# Shaping a minibinder against a DUF924 family protein

The starting design is a 74-residue minibinder that lays its first and third helices against a mostly helical surface of its target, a DUF924 family protein from Salinivibrio kushneri.

Target sequence: MTALCKAGLAKGDDQALTPLQRVFFYLPLEHAEEETDQEEALFRFDQLRQQVSGEATAWYQQCFDYAHQHYDIIATFGRFPHRNAVMGRLSTPEERLWLSETDQHFGQG

Starting design: SIARFLRRQVERYQRQAADDPVISRILQEAASVVDRIAAVEDGDDDDAEARLLALLTELLPVYPRVYDQGHRFQ

Co-folded model of the target and the binder:
């Protein structure tokens, strides 16, 4: 899913989209376990929140804050600890503590 | 329209998921929210933008559940 987004970005496919469509176009990047993909997502969501105006501004700010939260996780651990179980990865003590203290369980379902 | 864009995205993900029942169920949930988004887009209500943003907010956490299941098994 991330590869399709990156291929589309290389072709400029996002440039014809509305800001709202771009939010969902960029989502795969903020969910990648790669720091460079997280940096790209954060950059794109930052651009979106600066480009929009009016009553939707708060909504785009929330999208940027969400992207920032994902970036911070990858900057801290290099991966998403909530995926460790489904991926058969052992959690470090630091990841176990983080998991026990946070509601950021994006896909425990 | 945003509903049409999202429908195409969900359908693309459904093709990539093939016969995975976990991902397919999550994508059916996403498709249901997209149907509700389409209904709001077709309406004339004064609060249509707020209702649209609320539904999009409801949809946002559904996508991570797909990425958590599919991204790492390849």
């Amino acid at each position: 899913m991330t590869a399709l987004c990156k291929a589309g970005l290389a072709k400029g496919d996002d440039q014809a989209l509305t800001p709202l469509q771009r939010v969902f176009f960029y989502l795969p990047l903020e969910h990648a376990e790669e720091e460079t993909d997280q940096e790209e997502a954060l950059f794109r969501f930052d651009q979106l929140r600066q480009q929009v105006s009016g009553e939707a501004t708060a909504w785009y700010q929330q999208c940027f804050d969400y992207a920032h939260q994902h970036y911070d996780i990858i900057a801290t651990f290099g991966r998403f600890p909530h995926r460790n179980a489904v991926m058969g990865r052992l959690s470090t003590p630091e990841e176990r503590l983080w998991l026990s203290e946070t509601d950021q369980h994006f896909g425990q379902g | 329209s945003i509903a049409r864009f999202l429908r195409r995205q969900v359908e693309r993900y459904q093709r990539q998921a093939a016969d995975d029942p976990v991902i397919s169920r999550i994508l059916q949930e996403a498709a249901s929210v997209v149907d509700r988004i389409a209904a709001v887009e077709d309406g004339d209500d004064d609060d249509a933008e707020a209702r649209l943003l609320a539904l999009l907010t409801e949809l946002l956490p559904v996508y991570p559940r797909v990425y958590d299941q599919g991204h790492r098994f390849q």

Binder residues Leu6, Leu56, Leu59, Leu60 and Tyr63 gather around target Phe24, while binder Leu53, Leu56 and Leu60 meet target Trp59. Further along helix 3, binder Tyr67 rests against target Met1, Leu27, Pro28 and His31, and binder Asp68 forms a salt bridge with target Arg83.

All structures and effects on binding described here are computed, not measured. Each design is compared with the baseline, the best design so far. Residues belong to the binder unless marked as the target's.

## Design 1

Problem: Is predicted binding gained or reduced with p.Ser1Glu/p.Tyr13Phe/p.Leu56Arg?

Solution: Greatly reduced, so the starting design remains the baseline. Originally Ser1 grazes target Gln21, Tyr13 meets target Met1, and Leu56 nestles among target Leu20, Phe24 and Trp59. The variant cannot be reliably placed on the target. A charged arginine in that hydrophobic patch is the likeliest cause, though it is not tested alone.

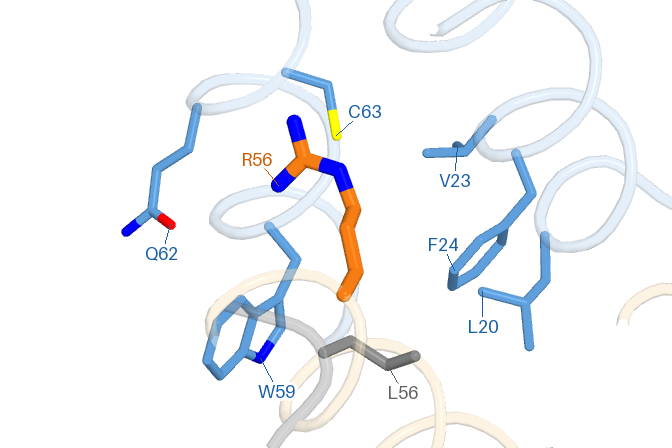
Position 56 in p.Leu56Arg, with the old side chain gray, the new one orange, and target residues including Leu20, Phe24 and Trp59 blue. Dashes in these pictures mark polar contacts in a single prediction; the text goes by what most predictions agree on, which may be fewer bonds.

## Design 2

Problem: Does the p.Leu56Ile/p.Leu59Phe/p.Arg72Glu variant represent an improvement in predicted binding?

Solution: No, a regression, and it is dropped. In helix 3, Ile56 and Phe59 keep their predecessors' partners, including target Phe24, while loop residue Glu72 gains a hydrogen bond to the backbone of target Met1. However, Gln9 loses its hydrogen bond to the backbone of target Phe24, Tyr13 leaves target Met1, and Leu60 leaves target Leu27. The reshaped side chains may disturb how the helices sit.

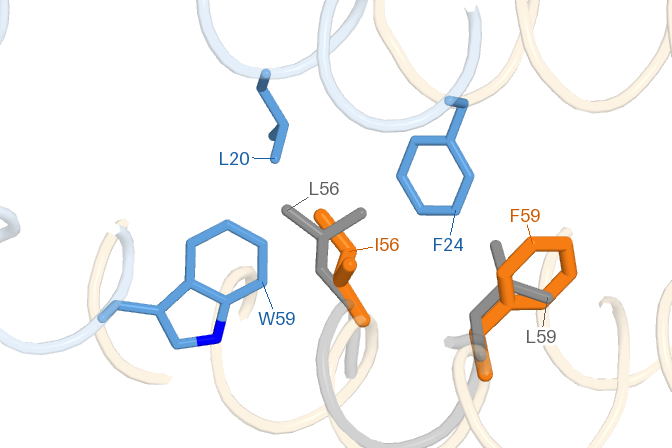
The p.Leu56Ile/p.Leu59Phe changes beside target Leu20, Phe24 and Trp59.

## Design 3

Problem: Good or bad for predicted binding: p.His71Val?

Solution: Neither good nor bad, so His71 stays. This loop histidine only brushes target Glu33 and Arg83. Valine settles against target Arg83 and Met87, and Arg72 reaches target Val86, but Leu53 loses its backbone hydrogen bond to target Trp59. The gains and the loss may offset each other.

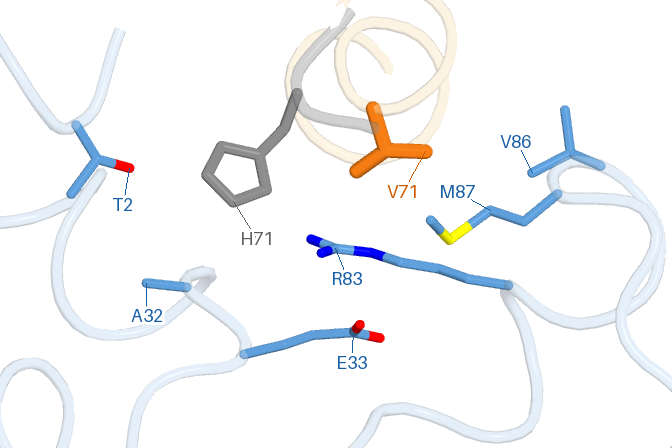
The p.His71Val change near target Glu33, Arg83, Val86 and Met87.

## Design 4

Problem: Is binding expected to be gained or reduced with p.Arg72Asn?

Solution: Gained, and this becomes the baseline. Arg72 has no lasting partner, whereas asparagine hydrogen-bonds to the backbone of target Met1. Pro64 gains contact with target Leu27, and the Tyr67 backbone bonds to target Arg83, although the Gln9 and Leu53 hydrogen bonds and the Tyr13 contact disappear. With such a mixed exchange, removing a long, positive side chain could matter more than any new bond.

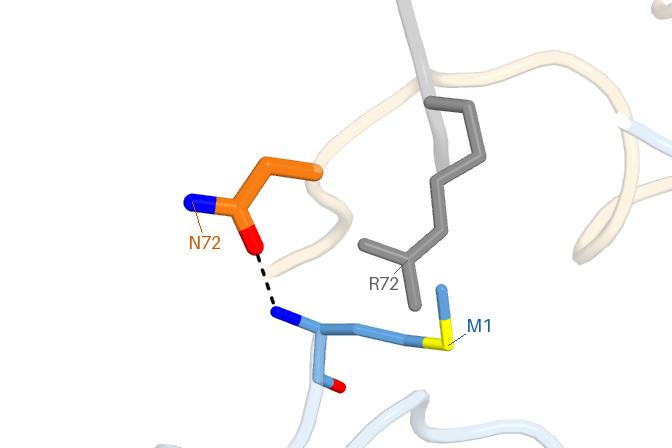
The p.Arg72Asn change beside target Met1, with the old binder superimposed on the new pose.

## Design 5

Problem: Does p.Leu56Ala improve modelled binding to the target?

Solution: Yes, an improvement, and it is carried forward. Alanine gives up target Leu20 but still touches target Phe24 and Trp59. Gln9 regains its hydrogen bond, Phe5 meets target Phe25, Arg12 meets target Leu4, and Glu49 no longer sits near the like charge of target Glu55. The recently gained Pro64 and Tyr67 contacts lapse. A smaller side chain plausibly lets both helices settle more comfortably.

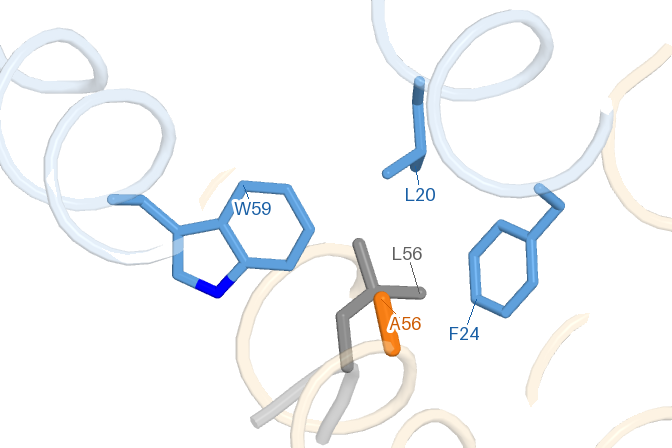
The p.Leu56Ala change among target Leu20, Phe24 and Trp59.

## Design 6

Problem: Good or bad for computed binding: p.Asn72Ser?

Solution: Neither, and Asn72 stays. Serine loses the hydrogen bond to target Met1 and only skims that residue, while Phe73 also loses its packing there. This suggests that the earlier gain at position 72 owes more to removing arginine than to asparagine's bond.

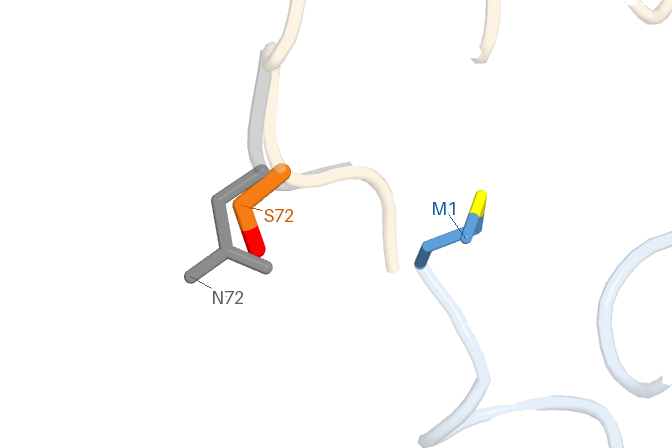
The p.Asn72Ser change next to target Met1.

## Design 7

Problem: Is predicted binding gained or reduced with p.Ser1Gln/p.Leu6Met/p.Tyr67Ala?

Solution: Sharply reduced, so the baseline holds. Gln1 lacks serine's backbone hydrogen bond to target Gln21, while Met6 keeps leucine's contact with target Phe24. Ala67 abandons the tyrosine's site against target Met1, Leu27, Pro28 and His31. The Gln9 and Leu53 hydrogen bonds also go, as does Asp68's packing against target Arg83. Losing the ring is the probable cause, but the other changes may contribute.

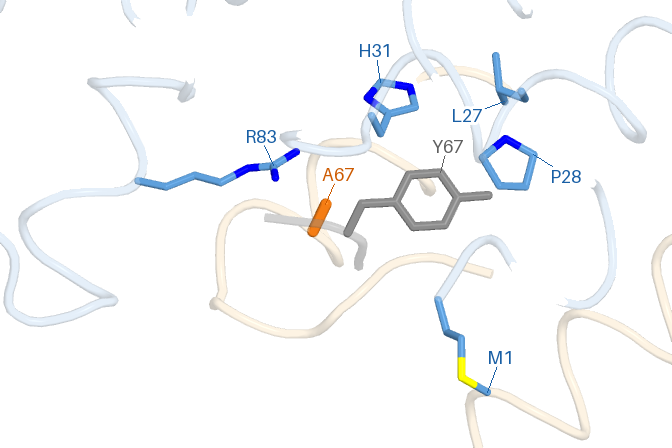
The p.Tyr67Ala change with target Met1, Leu27, Pro28, His31 and Arg83.

## Design 8

Problem: Does the p.Ile2Leu/p.Pro64Ala/p.Gln69Thr variant represent an improvement in predicted binding?

Solution: Yes, and all three changes enter the baseline. Leu2 meets target Leu20 and Gln21 as isoleucine does, Ala64 touches target His31 more lightly than proline, and position 69 still only grazes target Val86. Asn72 loses its hydrogen bond. These contacts do not explain the gain. Removing proline might ease helix 3, but that change is not isolated.

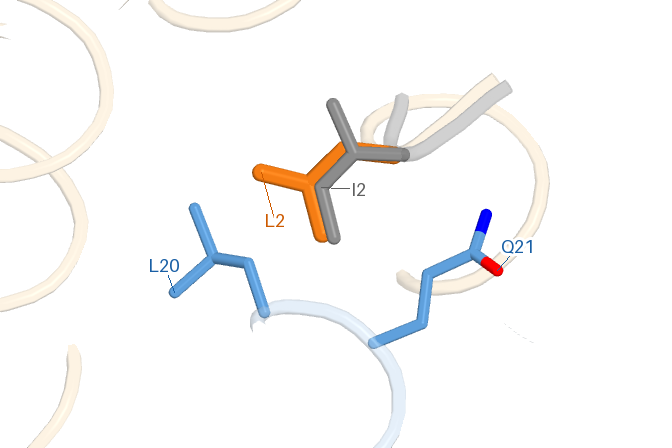
The p.Ile2Leu change beside target Leu20 and Gln21.

## Design 9

Problem: Good or bad for modelled binding: p.Asp68Tyr?

Solution: Bad, so Asp68 stays. From helix 3, aspartate hydrogen-bonds to target His82 and pairs with the positive charge of target Arg83. Tyrosine lies against both but makes neither polar interaction. Although Asn72 recovers its hydrogen bond, Phe73 loses its packing with target Met1. This site appears to value a complementary charge over bulk.

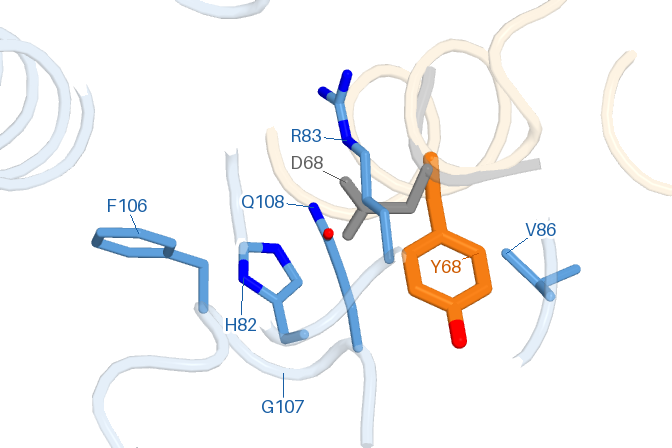
The p.Asp68Tyr change near target His82, Arg83 and Val86.

## Design 10

Problem: Is computed binding gained or reduced with p.Ile23Val/p.Pro61Gly/p.Phe73Ile?

Solution: Neither; it is about unchanged, and the baseline stays. Position 23, in helix 2, remains off the interface, and Gly61 loses proline's faint touch on target Gln108 and Gly109. Ile73 gives up phenylalanine's packing and backbone hydrogen bond with target Met1. New bonds from Asn72 and Gln74 to the backbones of target Met1 and Ala3, respectively, may compensate.

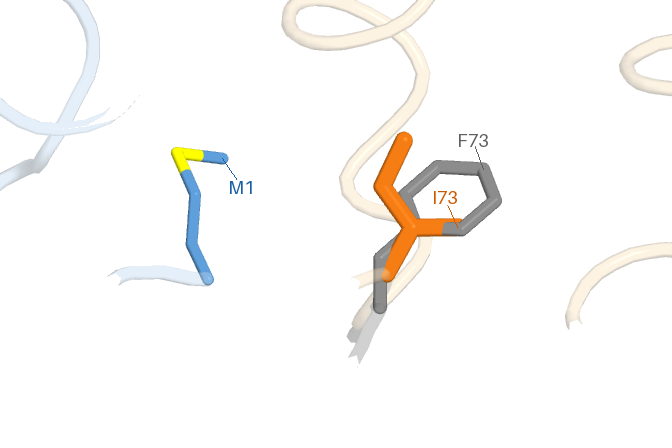
The p.Phe73Ile change next to target Met1.

## Design 11

Problem: Does p.Leu2Ile improve predicted binding to the target?

Solution: No; it is neither appreciably better nor worse, and Leu2 stays. Either isomer rests against target Leu20 and Gln21 from the start of helix 1. Since this reverses part of design 8, that gain probably comes from position 64, position 69 or both.

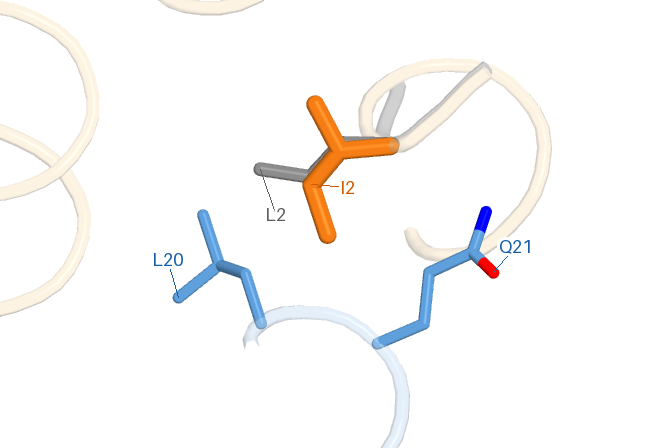
The p.Leu2Ile change beside target Leu20 and Gln21.

## Design 12

Problem: Good or bad for predicted binding: p.Leu52Met?

Solution: Neither, so the change is not kept. Leucine and methionine at this helix 3 position both make only glancing contact with target Leu20. Exchanging similar hydrophobic side chains at the rim seems to matter little.

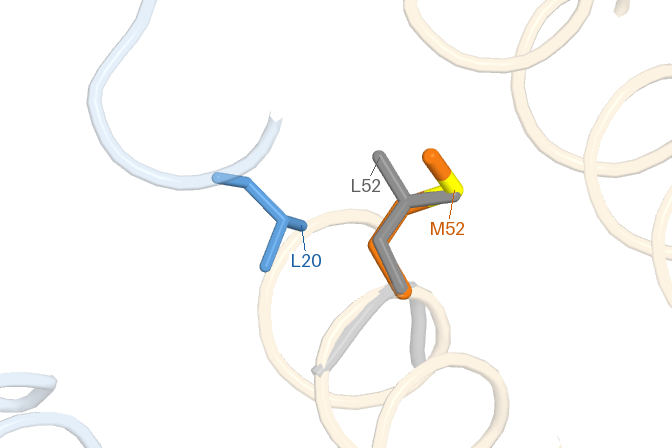
The p.Leu52Met change near target Leu20.

## Design 13

Problem: Is modelled binding gained or reduced with p.Gly43Asp?

Solution: Neither; it is essentially unchanged, and Gly43 stays. This loop position makes no persistent contact with the target in either form, so the added negative charge presumably has little to attract or repel.

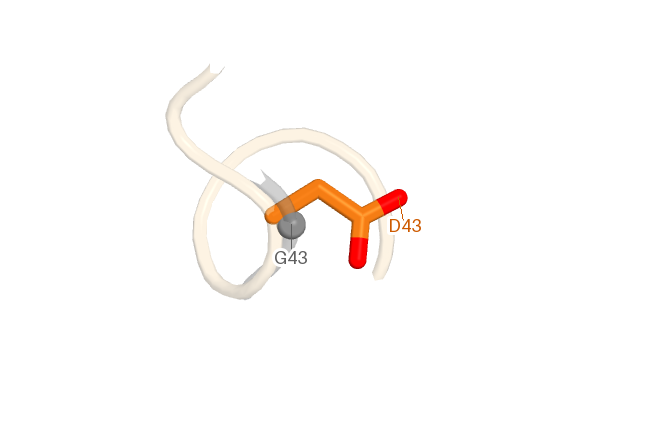
The p.Gly43Asp change, with no target residue close enough to draw.

## Design 14

Problem: Does the p.Phe5Gly/p.Thr57Trp/p.Leu60Phe variant represent an improvement in computed binding?

Solution: No, a regression, and it is dropped. Trp57 trades threonine's hydrogen bond to target Trp59 for packing against target Trp59, Gln62 and Cys63. Phe60 keeps leucine's partners and adds target Val23, Cys63 and Tyr66. In helix 1, however, Gly5 loses phenylalanine's hold on target Leu17, Gln21, Phe24 and Phe25, and Gln9 loses its hydrogen bond. Those losses may outweigh the added packing, or the larger rings may themselves crowd the site.

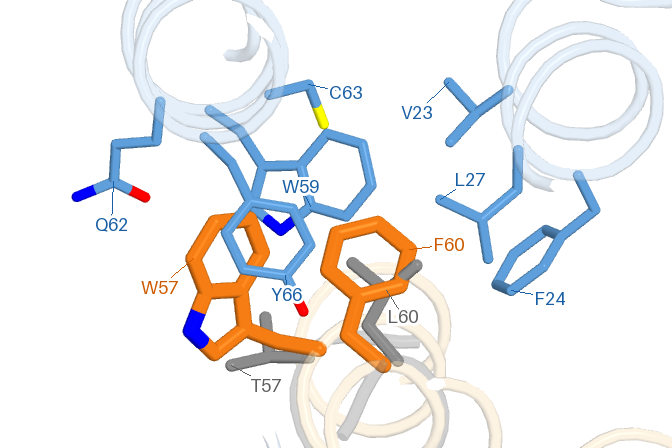
The p.Thr57Trp/p.Leu60Phe changes among target Phe24, Leu27, Trp59, Cys63 and Tyr66.

## Design 15

Problem: Good or bad for predicted binding: p.Leu59Pro?

Solution: Very bad, so Leu59 stays. Leucine lies against target Phe24, whereas the proline variant finds no dependable binding position. Proline cannot donate a backbone hydrogen bond, and here it probably distorts helix 3 in the middle of the interface.

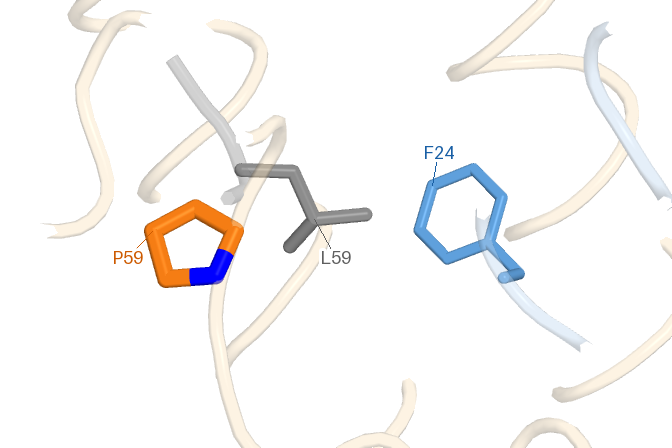
The p.Leu59Pro change beside target Phe24.

## Design 16

Problem: Is binding expected to be gained or reduced with p.Ala64Gln?

Solution: Neither; it is about the same, and Ala64 stays. Alanine just brushes target His31 and Tyr66, while glutamine lies against target His31 and Phe106 and hydrogen-bonds to target His70. The cost of ordering a flexible polar side chain and stripping away its water may cancel the benefit.

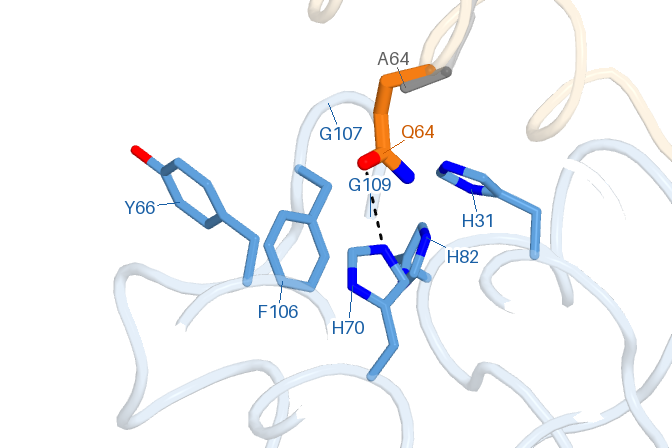
The p.Ala64Gln change near target His31, Tyr66, His70 and Phe106.

## Design 17

Problem: Does p.Tyr67Phe improve modelled binding to the target?

Solution: No; it is neither clearly better nor worse, and Tyr67 stays. Phenylalanine preserves the ring's contacts with target Met1, Leu27, Pro28 and His31. The tyrosine hydroxyl therefore appears dispensable.

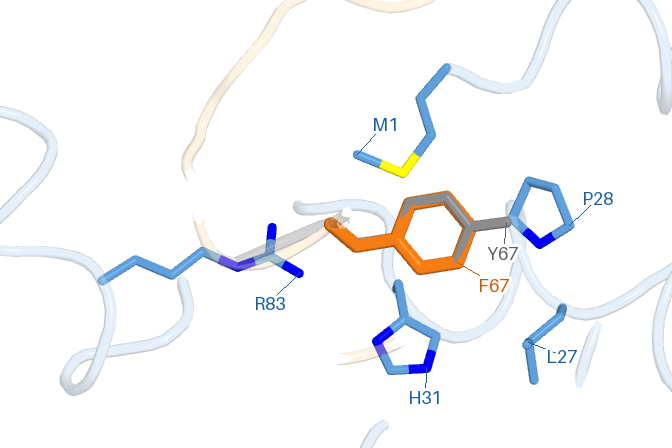
The p.Tyr67Phe change with target Met1, Leu27, Pro28 and His31.

## Design 18

Problem: Good or bad for computed binding: p.Thr57Met/p.Leu59Met/p.Tyr67Leu?

Solution: Very bad, and the baseline holds. Met57 touches target Trp59 without threonine's hydrogen bond, Met59 still meets target Phe24, and Leu67 keeps tyrosine's partners. Asp68 gains a backbone hydrogen bond to target Gln108 but loses packing against target Arg83, Gln9 loses its bond, and Leu53 leaves target Leu20. Leucine may be a poor substitute for a flat ring, though either methionine could also be responsible.

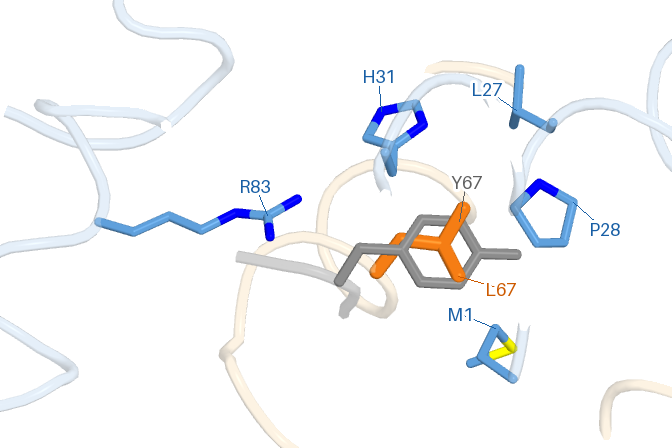
The p.Tyr67Leu change with target Met1, Leu27, Pro28 and His31.

## The overall best design

Design 8 is the best, with far better predicted binding than the start and a confidently modelled interface. It carries p.Ile2Leu/p.Leu56Ala/p.Pro64Ala/p.Gln69Thr/p.Arg72Asn.

Final sequence: SLARFLRRQVERYQRQAADDPVISRILQEAASVVDRIAAVEDGDDDDAEARLLALATELLPVYARVYDTGHNFQ

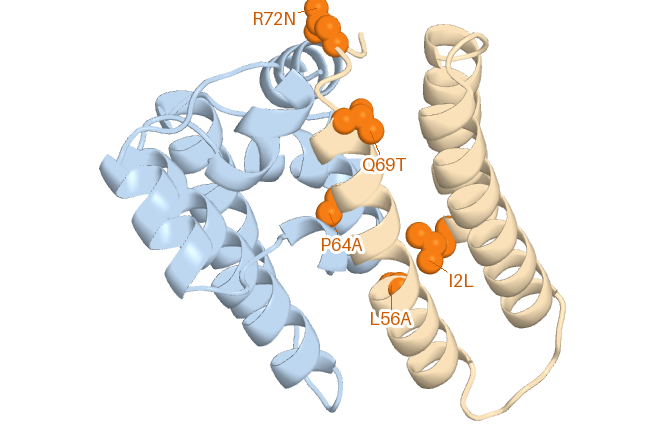
The whole final complex, with the target pale blue, the binder pale orange, and side chains that differ from the start as orange spheres.

## What this target wants from a binder

The predictions favor a hydrophobic face around target Phe24 and Trp59, built from binder Phe5, Leu6, Leu53, Leu59, Leu60 and Tyr63, with a small alanine at 56. Gln9 and Thr57 add hydrogen bonds to that patch, though neither is tested alone. The predictions also favor an aromatic ring at 67, either tyrosine or phenylalanine, aspartate at 68 facing target His82 and Arg83, and a small, neutral polar residue in place of arginine at 72. Position 2 accepts leucine or isoleucine, and position 64 alanine or glutamine.

The predictions argue against proline at 59 and against trading the charge at 68 for tyrosine. Less directly, because the evidence comes from combined changes, they also discourage arginine at 56, larger rings in the hydrophobic face, and removing the rings at 5 and 67. Extra contacts at the rim do not by themselves improve predicted binding.